Mutating a nanobody against a DUF6678 family protein

The target is a DUF6678 family protein from Paludisphaera: MRAQERELEAWRRYVARENLVSAMNATKWREATEAMRGLAGGPPGFRIKDLQGLEPGPATVDREWIYHPRPWETIEWLDIGPDLRRDEIIATLKKVGAPISLEGGRVRIWGWLRPGVAPAFL

The starting nanobody, numbered sequentially rather than by an antibody scheme: QVQLQESGGGLVQPGGSLRLSCAASGDISSFKSLGWYRQSPGKQRELVATINSSGHKFHVYSVKGRFTISRENAKNAWYLQMNSLKPEDTGVYYCHAAFRSGSDSWGQGTQVTVSS

Predicted structure:
């Protein structure tokens, strides 16, 4: 409880200090996660960049859309794919209303925007 | 050195409408993205809507169908039409421009208050 409380306070200070702009909330992350888990053929592979975390390696792939050790609101961005169902993934996430762009063959969901970042939202 | 100024904020009842305007002090023809953001008390600034240089619009889910971003081609201005306003839309609204150079500009904000 105390460790989790300290982590939340540090996160809030970081967000304020860096002037980060929110693009998602817990509800929207849950809806996006549920939508991806419900795709025909099973959940797509993804990788996460957390706030203050390292960028994931090029080979990083996770398929467990129900597990994240920190609150979903701490995700800076999440990349999906590459996946042959890209058009279906895009259409599904548009219905959810998630802020997405194409990044090097992957579909990126944006959780936070840093100063000067202006993704080409779909 | 483009400067942005919002206008059109105010006090409105739930279900009401407002139209926000952003006026730019200089040429914005090199823009990559124009946008509207908002910040409620005690919360972080959040994305509301963007329009890119090809005219493609994006609206976050919480405002989709209620808010519309637009731009006038002949003017250095863009707008946010806000319909069916809810108390949770209350906040300071900022306009934003991102340019192909990588630079960006923010307005100083206009208050929107939705209250009975």
């Amino acid at each position: 409880m105390r460790a989790q409380e300290r982590e939340l306070e540090a996160w809030r200070r970081y967000v304020a200090r860096e002037n980060l702009v929110s693009a998602m909330n817990a509800t929207k992350w849950r809806e996006a996660t549920e939508a991806m888990r419900g795709l025909a053929g099973g959940p797509p592979g993804f990788r996460i960049k957390d706030l203050q975390g390292l960028e994931p390696g090029p080979a990083t792939v996770d398929r467990e859309w129900i597990y994240h050790p920190r609150p979903w609101e701490t995700i800076e961005w999440l990349d999906i794919g590459p996946d042959l169902r890209r058009d279906e993934i895009i259409a599904t996430l548009k219905k959810v209303g998630a802020p997405i762009s194409l990044e090097g063959g992957r579909v990126r969901i944006w959780g936070w925007l840093r100063p000067g970042v202006a993704p080409a939202f779909l | 050195q483009v400067q942005l100024q919002e206008s059109g904020g105010g006090l409105v009842q739930p279900g009401g409408s407002l139209r926000l305007s952003c006026a730019a002090s200089g040429d914005i023809s090199s823009f990559k993205s124009l946008g509207w953001y908002r910040q409620s008390p005690g919360k972080q600034r959040e994305l509301v809507a963007t329009i890119n240089s090809s005219g493609h619009k994006f609206h976050v889910y919480s405002v989709k169908g209620r808010f519309t971003i637009s731009r006038e081609n002949a003017k250095n201005a863009w707008y946010l039409q806000m319909n069916s306003l809810k108390p949770e839309d209350t906040g300071v609204y900022y306009c934003h421009a991102a340019f192909r150079s990588g630079s960006d500009s923010w307005g100083q904000g206009t208050q929107v208050t939705v209250s009975s």

Every structure and binding outcome here is a computational prediction, and none comes from an experiment.

Q: The first mutant is N52S+A98G+D104N. The binder's N52, in CDR2, has no steady partner; in CDR3, A98 grazes target A118, and D104 hydrogen-bonds to the backbone of target G116. How do these mutations change affinity?

A: They are predicted to raise it, making this mutant the incumbent, the design that subsequent mutations build on. S52 packs against target A120, G98 still grazes target A118, and N104 touches target G116 without the hydrogen bond. Binder S33 now meets target A118 and hydrogen-bonds to the backbone of target P119. Binder F58 gains target G97, while binder W106 loses target V21. The smaller side chains may let the target's C-terminal loop settle closer, though no single mutation can take the credit.

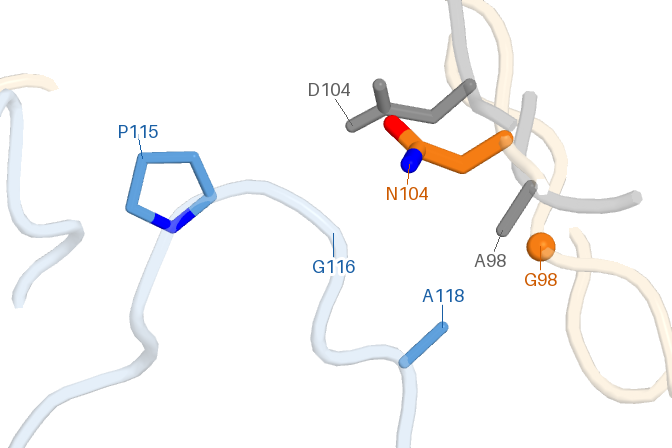
D104N and A98G beside target P115, G116 and A118, with old side chains gray, new ones orange and target residues blue. Each close-up shows one of several predicted models, with close polar atoms joined by dashes; only those that persist from model to model count as bonds in the text.

Q: The binder's F58, in CDR2, packs against target G97, A98, P99 and F121. In CDR3, G102 brushes target G116 and N104 rests against it. Does F58N+G102H+N104W leave binding intact?

A: No, predicted binding is severely impaired, and no reliable pose emerges. Losing an aromatic ring from a nonpolar patch is a plausible cause, but so is the added bulk in CDR3.

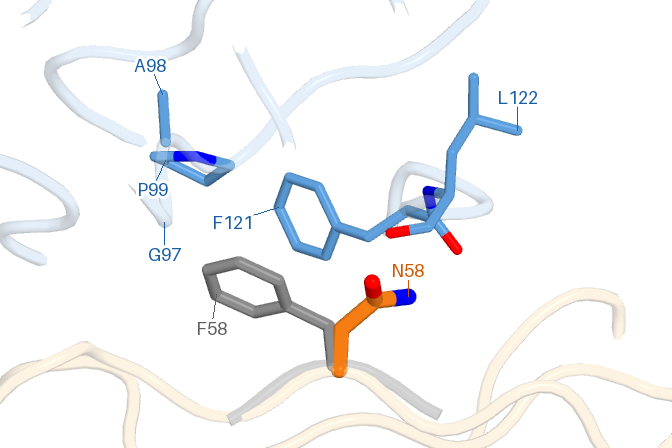
F58N overlaid on the incumbent's pose, with target G97, A98, P99, F121 and L122.

Q: The binder's S33, in CDR1, touches target A118 and bonds to the target's P119 backbone. F58 covers the patch around target P99, and N104 meets target G116. What's the binding verdict on S33D+F58L+N104Q?

A: Unfavorable: much weaker predicted binding. With three contacting residues changed and no dependable structure, the blame cannot be divided.

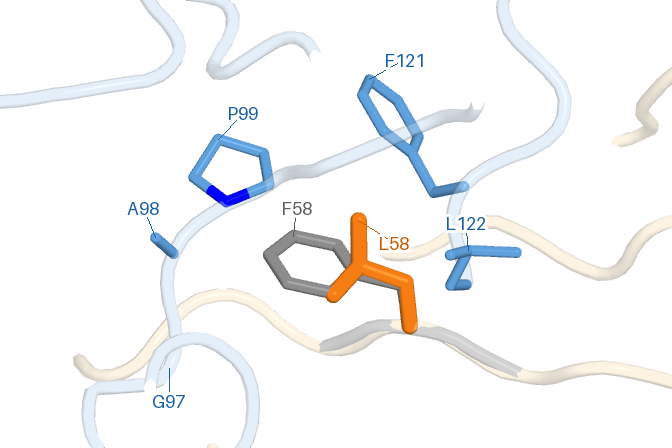
F58L overlaid on the incumbent's pose, near target G97, A98, P99 and F121.

Q: Does S33D alone, replacing the serine that contacts target A118 and P119, disrupt the binder's association with the target?

A: Yes, modelled association is badly disrupted, leaving no convincing pose. This mutation could account for the previous result by itself. Aspartate probably cannot replace the serine hydroxyl as a hydrogen-bond donor, and it brings a charge up against nonpolar residues.

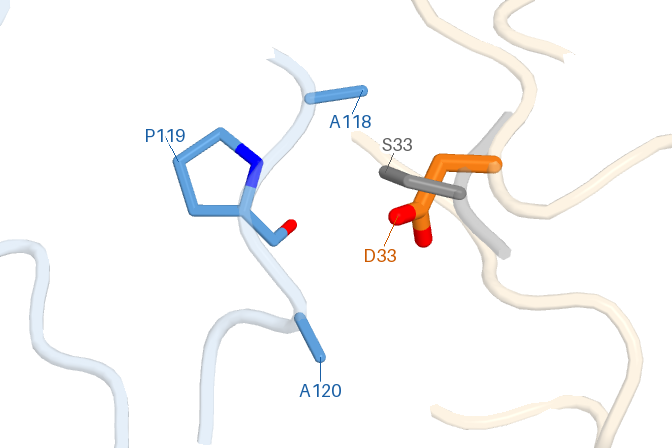
S33D with target A118, P119 and A120.

Q: The binder's K32, in CDR1, skims target A118, P119 and A120, while G98 grazes target A118. Would you keep K32D+G98N or drop it?

A: Drop it; predicted binding suffers greatly, and the binder cannot be placed with confidence. Either the charge reversal or a side chain where glycine left room could be responsible.

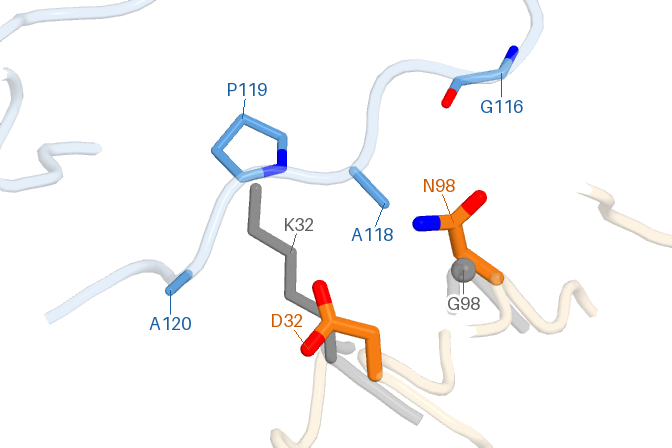
K32D+G98N with target G116, A118, P119 and A120.

Q: The binder's S30, in CDR1, makes no lasting contact with the target. What impact does S30N have on binding strength?

A: Computed binding strength is about the same, so the incumbent stays. N30 finds no partner either, consistent with a mild polar swap outside the interface.

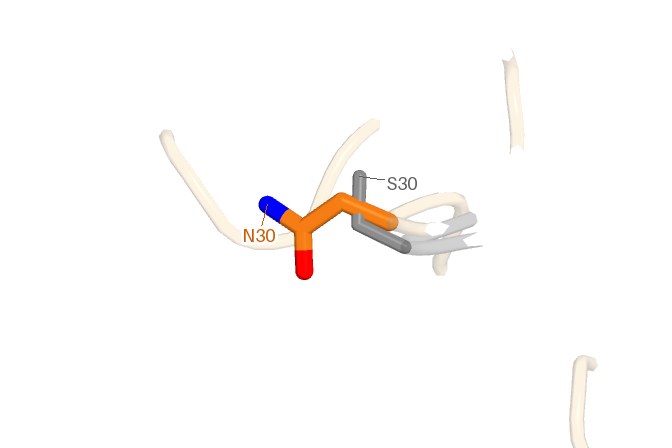
S30N, with no target residue close enough to draw.

Q: Binder F58 lies against target G97, A98, P99 and F121, and binder G98 just reaches target A118. How does F58V+G98D change affinity?

A: It is predicted to lower it sharply, with no trustworthy pose. Valine may be too short to cover the ring's patch, and aspartate may crowd the target loop; the two effects are not separated.

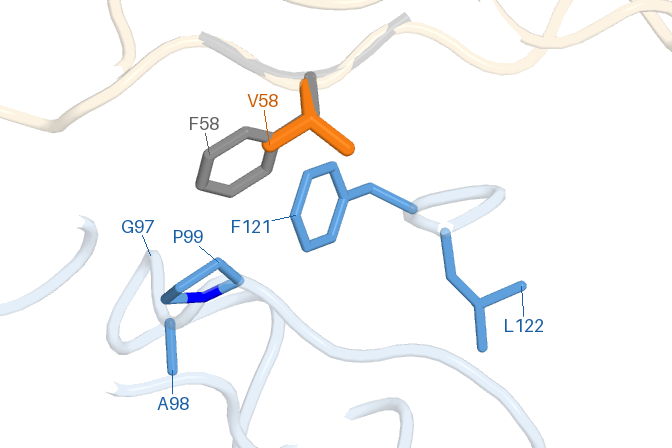
F58V overlaid on the incumbent's pose, with target G97, A98, P99 and F121.

Q: The binder's R100, in CDR3, has no steady target contact. Does R100E leave binding intact?

A: Yes, and predicted binding improves, so this becomes the incumbent. E100 also lacks a steady partner, although binder H56 now packs against target L122. The charge reversal might act at a distance, but the contacts do not clearly explain the gain.

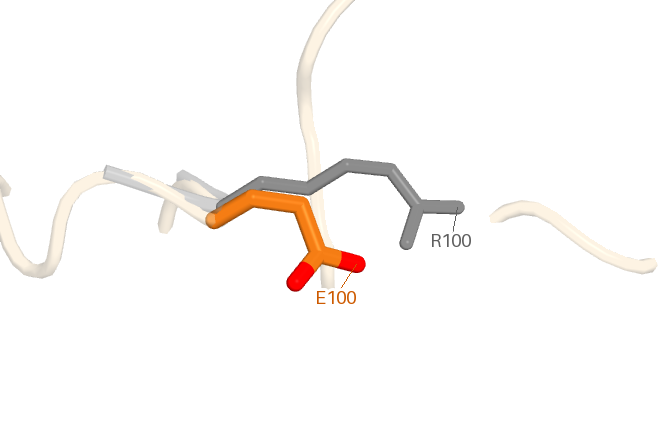
R100E, with no target residue near enough to show.

Q: Binder G98 grazes target A118, and binder N104 rests on target G116. What's the binding verdict on G98A+N104D, which restores both starting residues?

A: Unfavorable: far weaker computed binding. D104 recovers its hydrogen bond to target G116, and binder H56 gains one to the backbone of target F121. Yet binder S33 loses target A118 and P119, and binder S52 loses target A120. This suggests that G98, N104 or both help seat the target loop against the serines, and that hydrogen bonds elsewhere do not compensate.

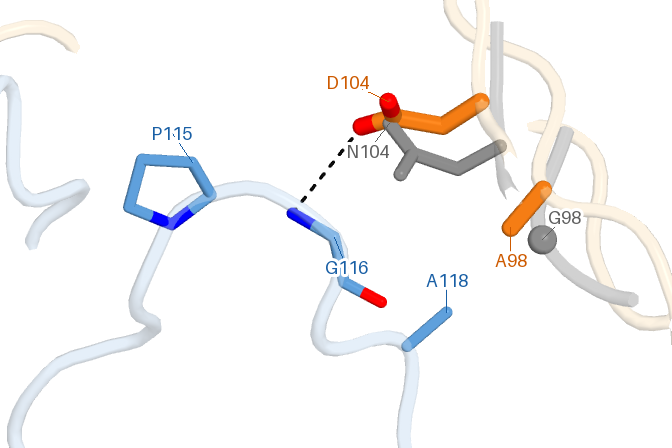
G98A+N104D with target P115, G116 and A118.

Q: In the binder's CDR2, K57 brushes target L122, and F58 covers the patch around target P99 and F121. Does K57Y+F58L disrupt association?

A: Yes, predicted association is severely disrupted, with no reliable pose. Leucine is hydrophobic but may be a poor substitute for a flat ring. The new tyrosine could also contribute.

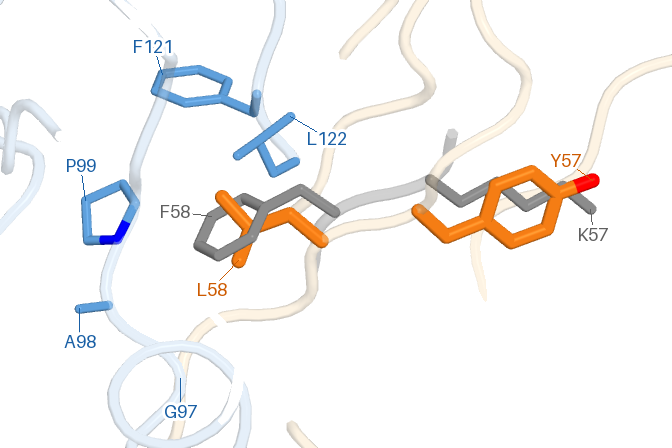
K57Y+F58L with target G97, A98, P99, F121 and L122.

Q: Binder S52 packs against target A120. Would you keep S52G or drop it?

A: Drop it; predicted binding suffers. G52 has no steady contact, and binder S33 loses its hydrogen bond to target P119, although binder H56 gains one to the backbone of target L122. The S52 side chain seems to support the loop where S33 can reach it.

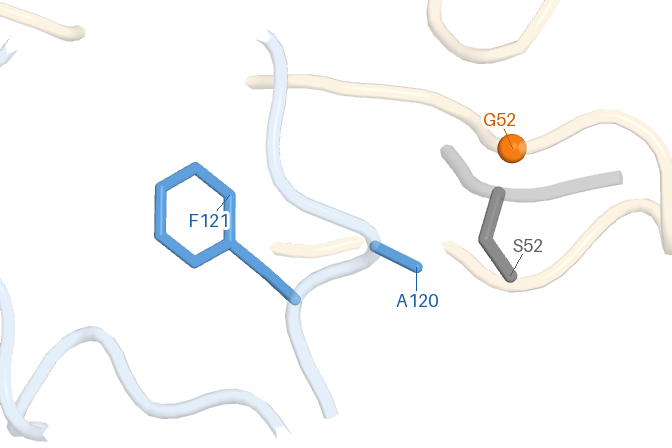
S52G with target A120 and F121.

Q: What impact does S52D, replacing that same serine against target A120, have on binding strength?

A: Modelled binding strength decreases steeply. D52 makes no lasting contact, binder S33 loses target A118 and P119, and binder L47 loses target A23. A new hydrogen bond from binder H56 to the target's F121 backbone does not rescue it. Where glycine seems too small, aspartate is probably too large or too charged.

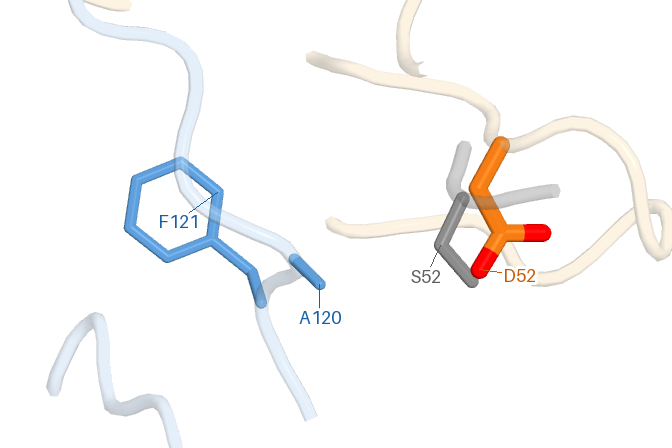
S52D with target A120 and F121.

Q: Binder S33 holds target A118 and P119, K57 skims target L122, and H96 in CDR3 lightly touches target A118. How does S33I+K57Y+H96L change affinity?

A: It is expected to lower it greatly, and no dependable pose appears. Isoleucine lacks serine's hydroxyl, which fits the S33D result, though the other mutations may share the blame.

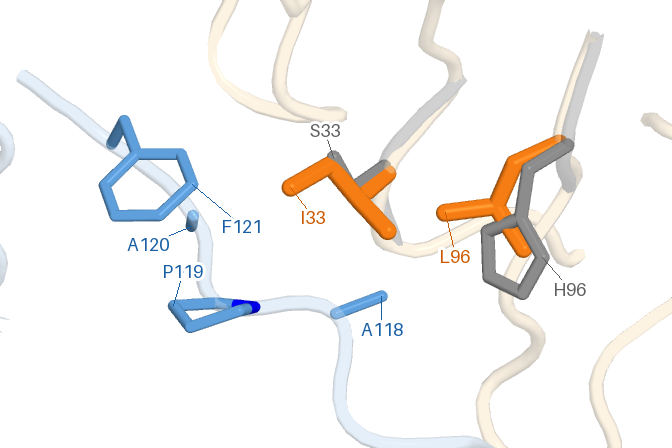
S33I and H96L overlaid on the incumbent's pose, with target A118, P119, A120 and F121.

Q: In the binder's CDR2, H56 packs against target L122 while K57 only brushes it. Does H56N+K57E leave binding intact?

A: Yes, and computed binding improves, giving a new incumbent. N56 and E57 touch target L122 much as their predecessors did, so contacts do not explain the gain. Like R100E, this makes the binder more negative, hinting at an electrostatic benefit, but neither mutation is tested alone.

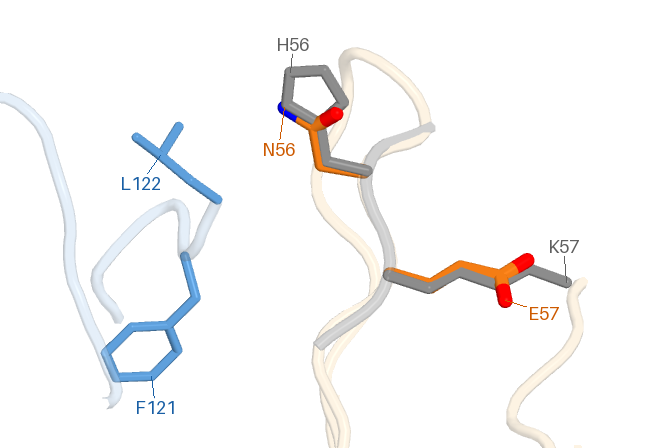
H56N+K57E with target F121 and L122.

Q: Binder S33 bonds to target P119, N56 rests on target L122, and F58 covers target G97, A98, P99 and F121. What's the binding verdict on S33N+N56D+F58Y?

A: Unfavorable: much weaker predicted binding, without a convincing pose. Each swap looks modest, but a longer side chain at 33, a charge at 56 or an extra hydroxyl at 58 could upset a close fit.

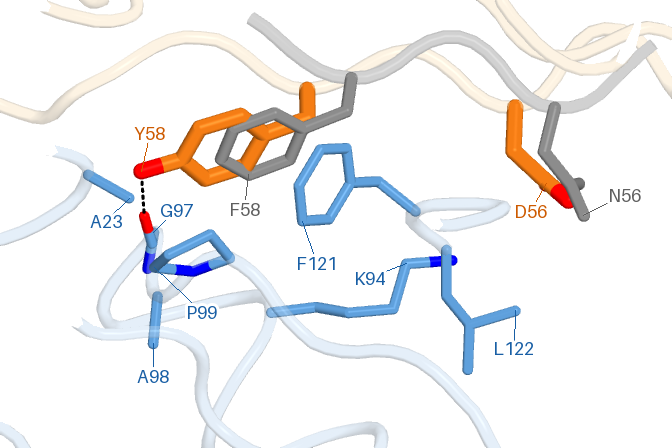
F58Y and N56D with target residues including K94, P99, F121 and L122.

Q: Binder S52 meets target A120, F58 sits on the patch around target P99, and G102 grazes target G116. Does S52F+F58M+G102H disrupt association?

A: Yes, modelled association is heavily disrupted, and no reliable pose remains. Phenylalanine may overfill position 52 while methionine gives up the ring at 58, though none of the mutations is isolated.

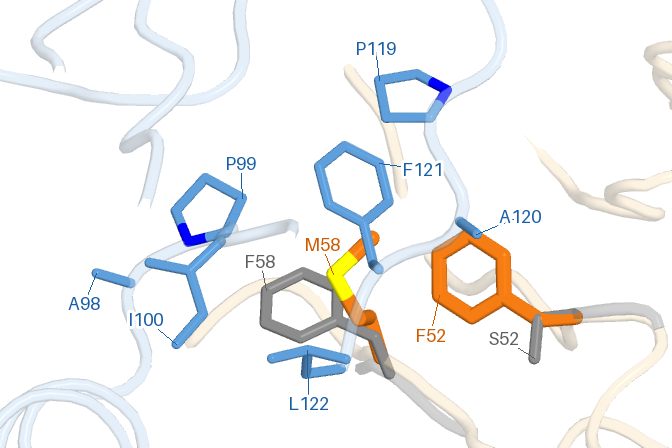
F58M and S52F overlaid on the incumbent's pose, with target residues including A98, P99, A120 and F121.

The best design carries N52S+H56N+K57E+A98G+R100E+D104N and is predicted to bind far better than the start, with a confidently modelled interface: QVQLQESGGGLVQPGGSLRLSCAASGDISSFKSLGWYRQSPGKQRELVATISSSGNEFHVYSVKGRFTISRENAKNAWYLQMNSLKPEDTGVYYCHAGFESGSNSWGQGTQVTVSS

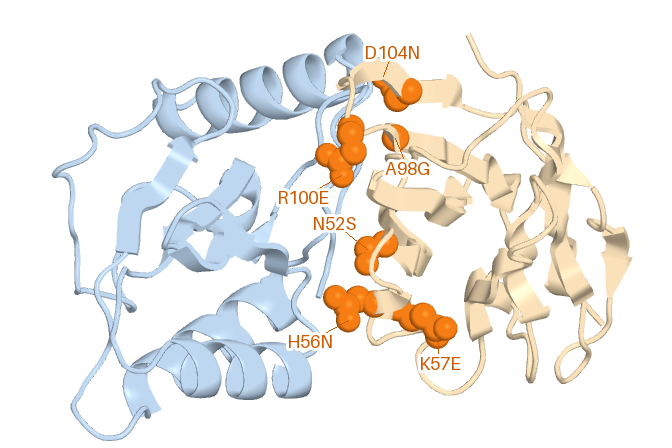
The final complex, with the target pale blue, the binder pale orange and side chains that differ from the start as orange spheres.

The predictions favor a binder that fits closely against the target's C-terminal loop. That means serine at binder 33 to hydrogen-bond to the backbone of target P119, serine at 52 against target A120, and the G98 and N104 pair in CDR3. They also favor keeping phenylalanine at 58 over target G97, A98, P99 and F121, although every replacement there comes with other mutations.

The unmutated framework supplies much of the remaining interface. Binder R45 and L47 form backbone hydrogen bonds with target S22, Y37 and W106 pack against target V21, Q44 meets target V15 and W112, T50 meets target F121, and Y61 meets target K28.

At the periphery, the predictions favor binder E100 and the N56 and E57 pair. That tolerance for negative charge does not extend to the close contacts: they argue against aspartate at 33 or 52, against removing the side chain at 52 and, more tentatively, against added bulk facing the target loop.